Changes to a minibinder against a response regulator

The target was a response regulator from Alphaproteobacteria.

Target sequence: MARVLVVDDEALIAMMLSDLLAEYGHETVGPAHSESQALELVASTRIDAAILDVTLGDHDCFGVAEALGRRGIPFAFATGHGVHAMPDAFRERITVSKPFDFEVVRKIVDELVAPAPF

Starting binder sequence: MSEEALERAEMIIRLMIKAKKRFLELIERLIEAGGEEAFREIEREMRRFSEWFSHNKEQLLEVLRQ

In silico complex, binder last:
């Protein structure tokens, strides 16, 4: 069981991802619908992994990504269609396409929370 | 159809039913709120739900073919 932060300003998508995580035995932190909500949760809550929508209202999830990186919390980006222009620092992060494929999300969360042998 | 495939199909169906309930509740609240902004949000949410539903229907059909 992992505590997974979900950051997406689209309320229905965030709730559906939370339901999906629950089916795999995980707990959703948030979900957060804005950068400020997400940053507060990152500062105040134990988080094992995160899924971040690339487009977060004003097109900026990278402040949240930097905060997660500073705390060593693994995360993946969610993107609607194709890859957005990403800062070089985040090019190698895992990306999941929306609409979410149930098995893809399961595998990504398992990878994020698994101990990395490398 | 294997027992594992049946369990996966049941999970997908349960999630689709739950998503429909959440979608309808959201749309209901937006209609109650009213106004131009609420109706623009309704249009966006309908588009998102339609895409999500279509995607999960394809996943379900793939599982049922196994």
């Amino acid at each position: 069981m992992a505590r997974v932060l979900v950051v997406d300003d689209e309320a229905l998508i965030a709730m559906m991802l939370s339901d999906l995580l629950a089916e795999y035995g995980h707990e959703t932190v948030g979900p957060a619908h804005s950068e400020s909500q997400a940053l507060e949760l990152v500062a105040s809550t134990r988080i094992d992994a995160a899924i971040l929508d690339v487009t977060l209202g004003d097109h900026d999830c990278f402040g949240v990504a930097e905060a997660l990186g500073r705390r060593g919390i693994p995360f993946a980006f969610a993107t609607g269609h194709g890859v957005h222009a990403m800062p070089d620092a985040f090019r190698e992060r895992i990306t999941v396409s929306k609409p979410f494929d149930f098995e893809v999300v399961r595998k990504i969360v398992d990878e994020l929370v698994a101990p990395a042998p490398f | 159809m294997s027992e594992e495939a049946l369990e996966r199909a049941e999970m997908i169906i349960r999630l689709m039913i739950k998503a429909k309930k959440r979608f309808l509740e959201l749309i209901e609240r937006l209609i109650e709120a009213g106004g131009e902004e609420a109706f623009r949000e309704i249009e966006r949410e309908m588009r998102r739900f339609s895409e999500w539903f279509s995607h999960n229907k394809e996943q379900l059909l793939e599982v049922l073919r196994q």

Nothing was measured here; all structures and outcomes were computed predictions.

The first mutant changed E to Q at position 45 and R to I at position 48, in the binder's second helix. E45 had only grazed target L12, while R48 had formed a salt bridge with target E10. With both changes adopted, the target was predicted to be held far more tightly. I48 lay against target E10 and I13, Q45 made only faint contact, and binder R44 took over the salt bridge. Added hydrophobic contact may explain the gain, though neither change was tried alone. This mutant became the baseline.

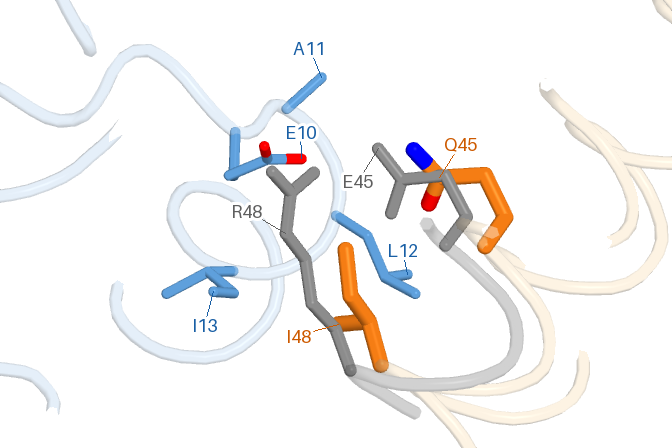
R to I at position 48 and E to Q at position 45 near target E10, L12 and I13, with old side chains gray, new ones orange and target residues blue. Dashes in these pictures mark polar contacts in a single prediction; some don't hold up in repeat predictions, and the text doesn't count them.

Next came H to T at position 55, in the second helix, where the histidine had rested on target P99. The change was predicted to hurt binding. T55 only brushed target P99, F100 and D101, and binder E51 also lost its contact with P99. The short, branched threonine probably covered the proline less well.

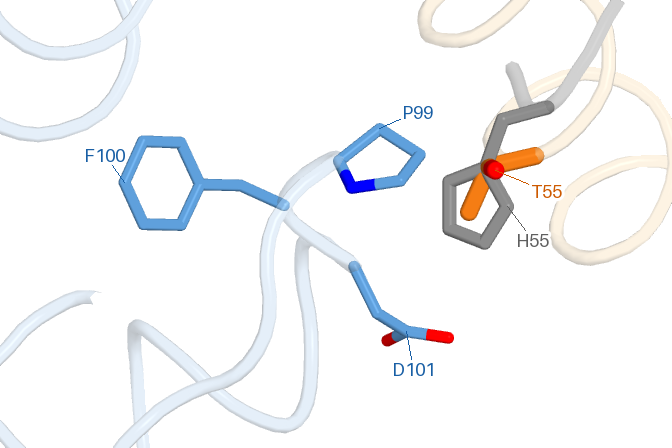
H to T at position 55, beside target P99, F100 and D101.

Another mutant combined F to M at position 49 with Q to N at position 59, both in the second helix. F49 had touched target L12, while Q59 had lain against target D101 and F102 and hydrogen bonded to the backbone of F100 and F102. The mutant was expected to associate less readily than the baseline. M49 found no stable contact, and N59 touched F102 without the hydrogen bonds, perhaps because its amide sat one carbon short. Either loss could have mattered.

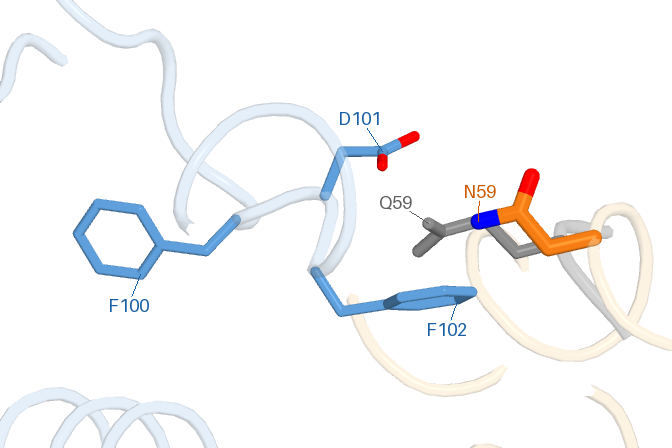
Q to N at position 59, beside target F100, D101 and F102.

In the first helix, I to R at position 12 replaced a side chain that had leaned on target F102. Once it was introduced, the design became a weaker binder in the prediction. R12 still touched F102 and formed a salt bridge with target D101, but binder Q59 lost its hold on F102. The new charge pair apparently did not repay that disturbance.

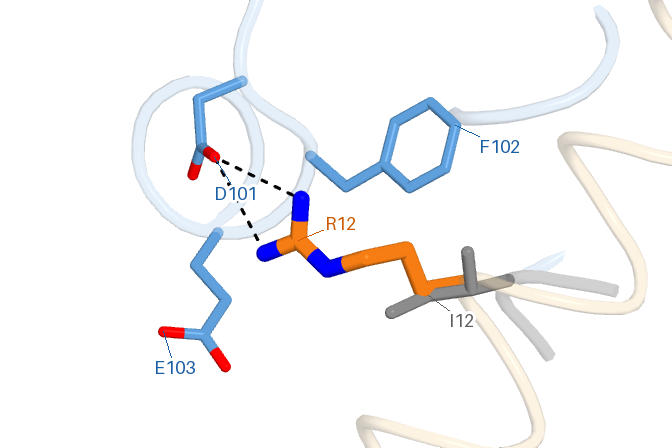
I to R at position 12, with target D101, F102 and E103.

F to I at position 49 was paired with Q to W at position 59. The old residues had contacted target L12 and the target's F100 to F102 stretch, respectively. With this pair adopted, the modelled hold on the target was far weaker. I49 still reached L12, whereas W59 lay against target E103 and made no backbone hydrogen bonds, so position 59 seemed the likelier cause.

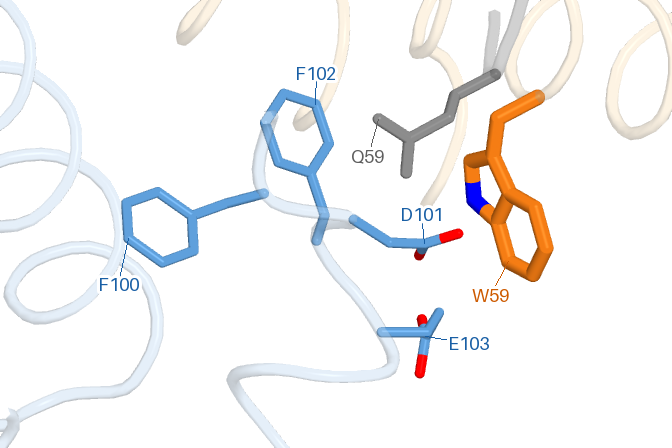
Q to W at position 59, with target F100 through E103.

H to A at position 55 removed the ring that had sat on target P99. The change hurt predicted binding. A55 scarcely reached the proline, although binder N56 gained a hydrogen bond to the target F100 backbone and binder Q59 touched target E103. Those additions seemingly could not make up for leaving P99 less covered.

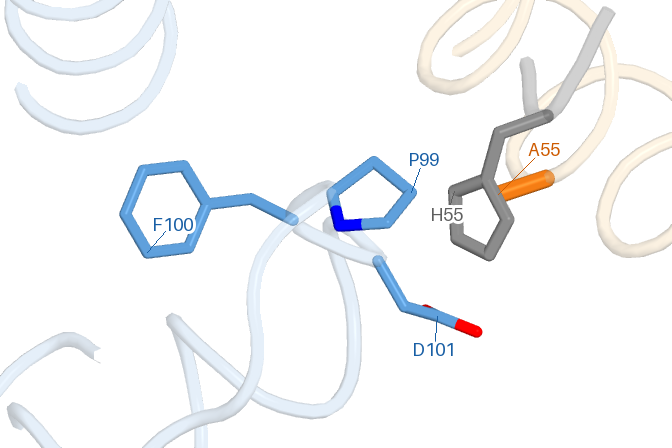
H to A at position 55, near target P99, F100 and D101.

The next mutant carried K to H at position 18, in the first helix, and E to W at position 51, in the second. K18 had touched target D19 and formed a salt bridge with target E23, and E51 had rested on target P99. This variant was predicted to associate less readily than the baseline. W51 contacted target K98 and P99, but H18 hardly reached either acid. Losing the lysine's charge and reach may have outweighed anything the tryptophan added.

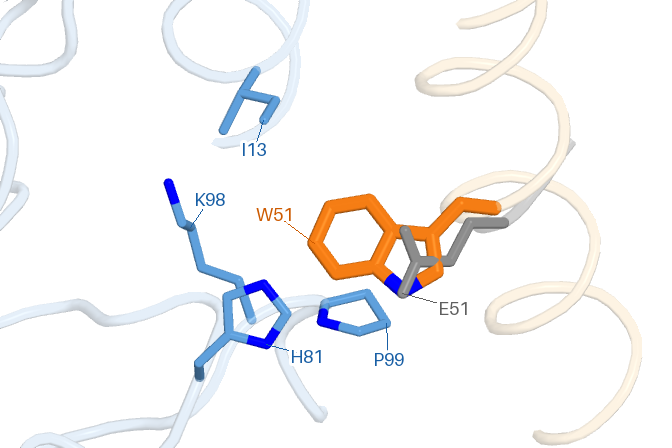
E to W at position 51, among target I13, H81, K98 and P99.

R to M at position 22 altered a first-helix residue that had lain across target M15 and D19, forming a salt bridge with the latter. Once methionine was introduced, the design was computed to be a far weaker binder. The complex could not be modelled reliably, so no new contacts could be assigned. The loss of a polar partner for D19 was a plausible cause.

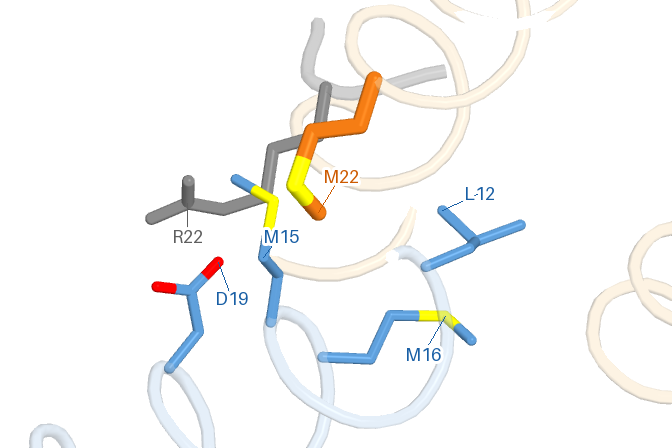
R to M at position 22, with target L12, M15, M16 and D19.

I to F at position 48 came with Q to Y at position 59. I48 had contacted target E10 and I13, and Q59 had bonded to the target backbone at F100 and F102. With these adopted, the target was expected to be held far more weakly. F48 met target L12, I13 and M16, while Y59 touched target D101 and E103 without the backbone bonds. Binder M11 and E51 also lost contact with target F102 and P99, respectively, suggesting that the bulky rings had shifted the fit.

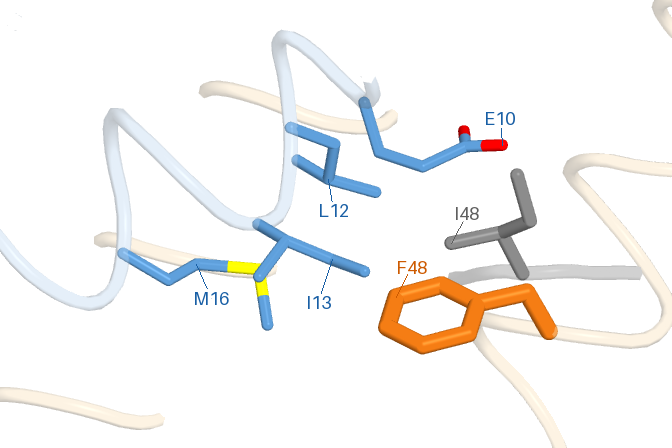
I to F at position 48, facing target E10, L12, I13 and M16.

R to L at position 14 replaced a first-helix arginine that had formed a salt bridge with target E23. The change was predicted to hurt binding greatly. L14 still touched E23 but could not complement its charge, and binder M11 and Q59 both came away from target F102. The salt bridge may therefore have helped seat the wider interface.

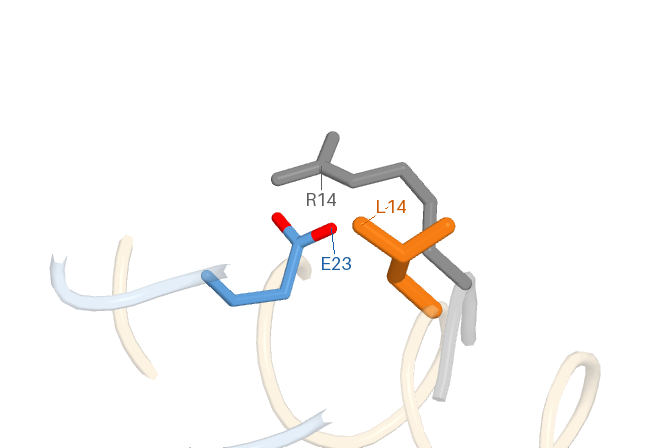
R to L at position 14, opposite target E23.

R to Y at position 44, in the second helix, was tried with Q to R at position 59. R44 had paired with target E10, and Q59 had bonded to the backbone of target F100 and F102. The mutant was expected to associate far less readily than the baseline. Y44 hydrogen bonded to E10, and R59 formed a salt bridge with target D101. These polar contacts were probably poor substitutes for the originals, though the two effects could not be separated.

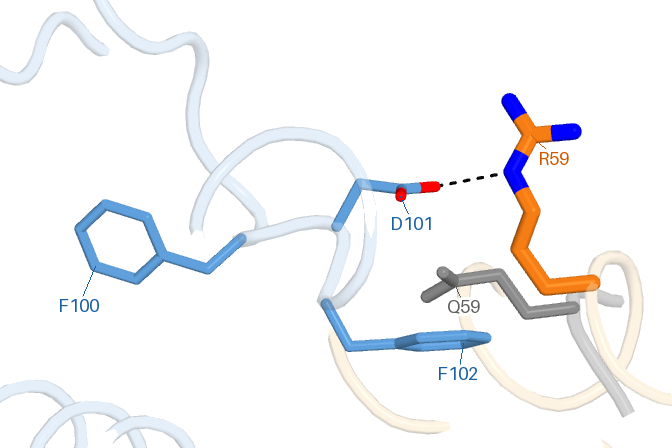
Q to R at position 59, near target F100, D101 and F102.

M to W at position 11 and I to L at position 12 altered neighbors in the first helix. Both old residues had touched target F102, and M11 had also reached target E23 and Y24. Once the pair was introduced, the design became a much weaker predicted binder. W11 contacted target Y24, F102 and R106, and binder L12 stayed on F102, but binder Q59 lost its contact and hydrogen bond there. Reshaped packing around F102 may have displaced the glutamine.

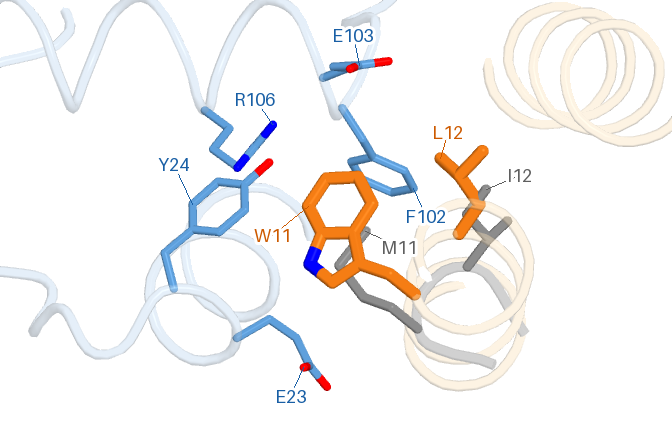
M to W at position 11 and I to L at position 12, with target E23, Y24, F102 and R106.

Q to F at position 59 was made alone, removing the amide that had bonded to the backbone of target F100 and F102. With it adopted, the computed hold on the target was far weaker. F59 lay against target F102 and E103, but its ring could not form those hydrogen bonds. Their loss was common to every replacement at this position and was the likeliest explanation.

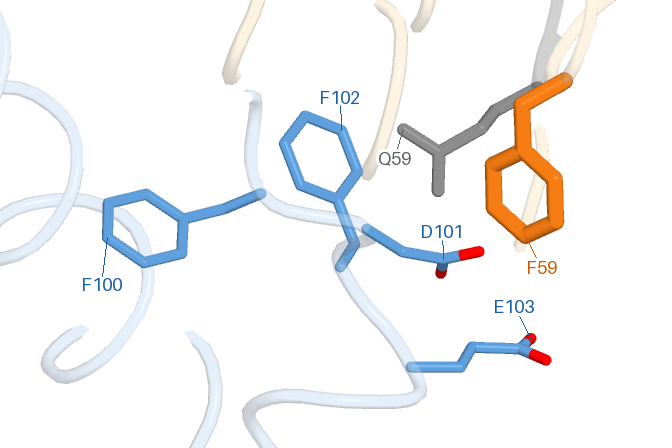
Q to F at position 59, alongside target F100 through E103.

W to S at position 52 shrank a second-helix residue that had rested on target M16. The change was predicted to help binding. S52 kept that contact, and binder H55 gained a hydrogen bond to the target F100 backbone. Removing the large ring may have let the helix settle against the target loop. The change was carried into the baseline.

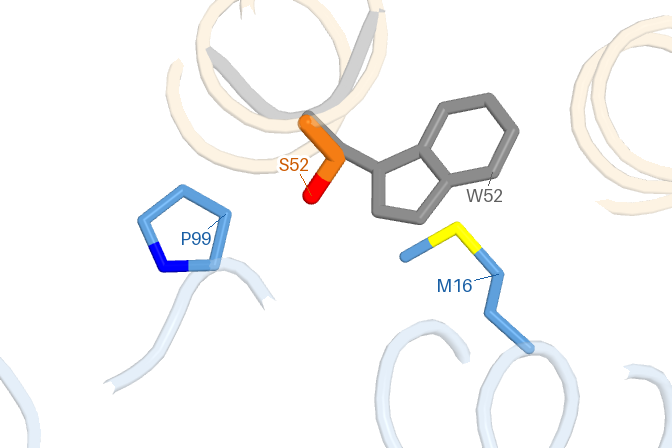
W to S at position 52, with target M16 and P99.

R to F at position 22 was combined with Q to Y at position 45. R22 had touched target M15 and paired with target D19, while Q45 in this baseline had hydrogen bonded to target E10. The mutant was predicted to associate less readily than the baseline. Both rings contacted target L12, and F22 also touched M15, but the polar links to the two acids were gone. Extra hydrophobic contact apparently did not compensate.

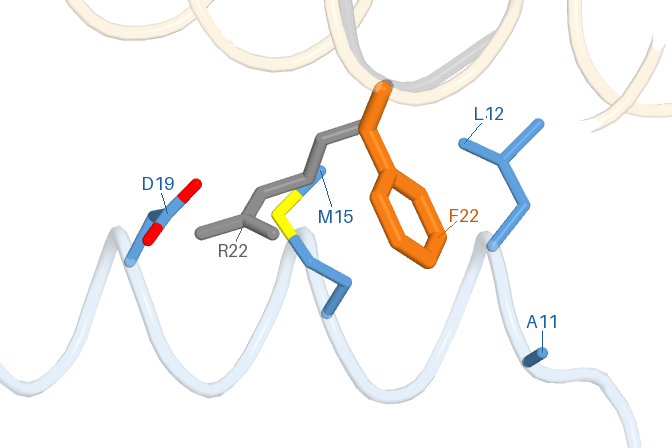
R to F at position 22, near target L12, M15 and D19.

Another mutant had R to W at position 8 and R to S at position 22. These first-helix arginines had formed salt bridges with target E103 and D19, respectively. Once both changes were introduced, the design was modelled as a far weaker binder. W8 lay on target F102 and E103, and S22 touched only target M15. Giving up both charge pairs was the probable cost, with each one's share unknown.

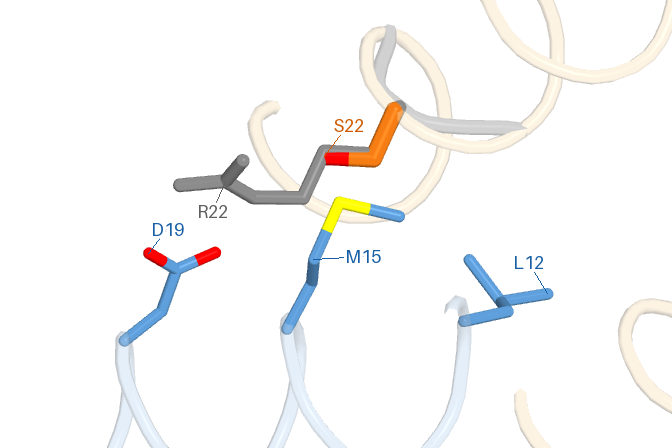
R to S at position 22, beside target L12, M15 and D19.

R to H at position 22 was paired with N to A at position 56, in the second helix. R22 had engaged target M15 and D19, and N56 had leaned on target F102. With these adopted, the target was expected to be held more tightly. H22 kept the M15 contact and hydrogen bonded to D19, suggesting that a polar bond could serve in place of the salt bridge, and A56 still touched F102. The contacts did not explain the gain or show which change supplied it. Both entered the baseline.

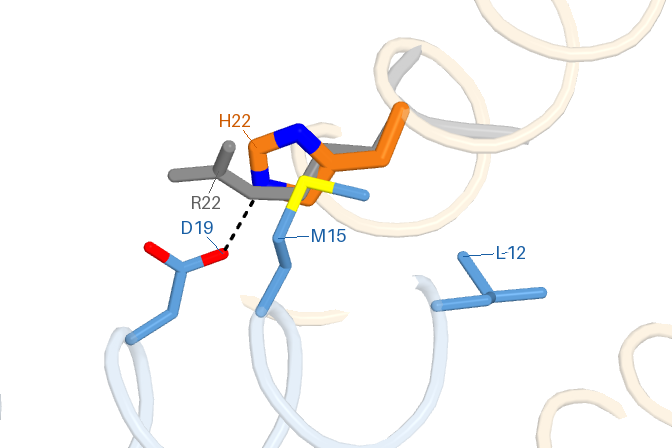
R to H at position 22, facing target L12, M15 and D19.

H to S at position 55 replaced a histidine that had touched target P99 and bonded to the target F100 backbone. The change was roughly neutral for predicted binding, and the baseline was kept. S55 lost the hydrogen bond but stayed against P99, as threonine and alanine had not. The proline contact thus seemed the more important one, although those earlier mutants had been made on a different baseline.

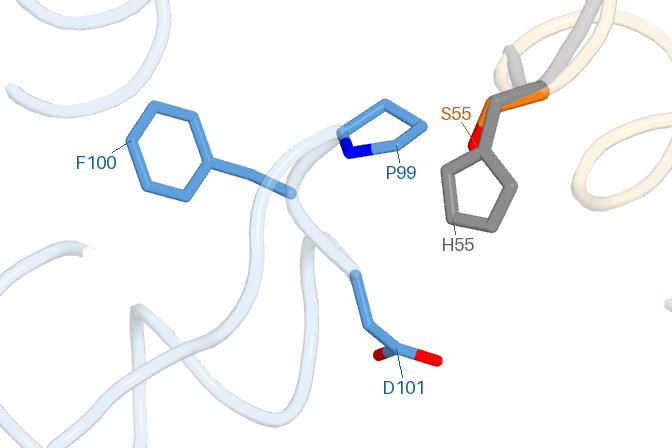
H to S at position 55, with target P99, F100 and D101.

The best design carried R to H at position 22, E to Q at position 45, R to I at position 48, W to S at position 52 and N to A at position 56. It was predicted to bind far better than the starting design, and its interface was modelled with confidence.

Final binder sequence: MSEEALERAEMIIRLMIKAKKHFLELIERLIEAGGEEAFREIERQMRIFSESFSHAKEQLLEVLRQ

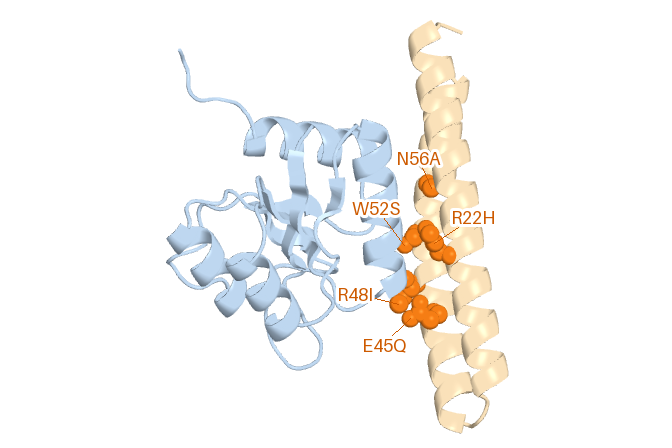
The whole final complex, with the target pale blue, the binder pale orange and side chains that differ from the start as orange spheres.

Along the target's P99 to F102 stretch, the predictions favored glutamine at binder position 59 to hydrogen bond with the backbone, and a residue at 55 that stayed against the proline, such as histidine or serine. Position 52 did better with a small serine than with tryptophan. The best design met target F102 with M11, I12 and A56, and target L12 and I13 with F49 and I48, though of these binder positions only 12 was changed alone.

Opposite the target's acids, the predictions favored positive or hydrogen-bonding side chains. The clearest cases were binder R14 for target E23, and histidine or arginine at 22 for target D19, with support from paired changes for binder R8, K18 and Q45. They disfavored trading these polar contacts for hydrophobic ones, putting arginine at 12 or bulkier residues around target F102, and disturbing the backbone hydrogen bonds of binder Q59.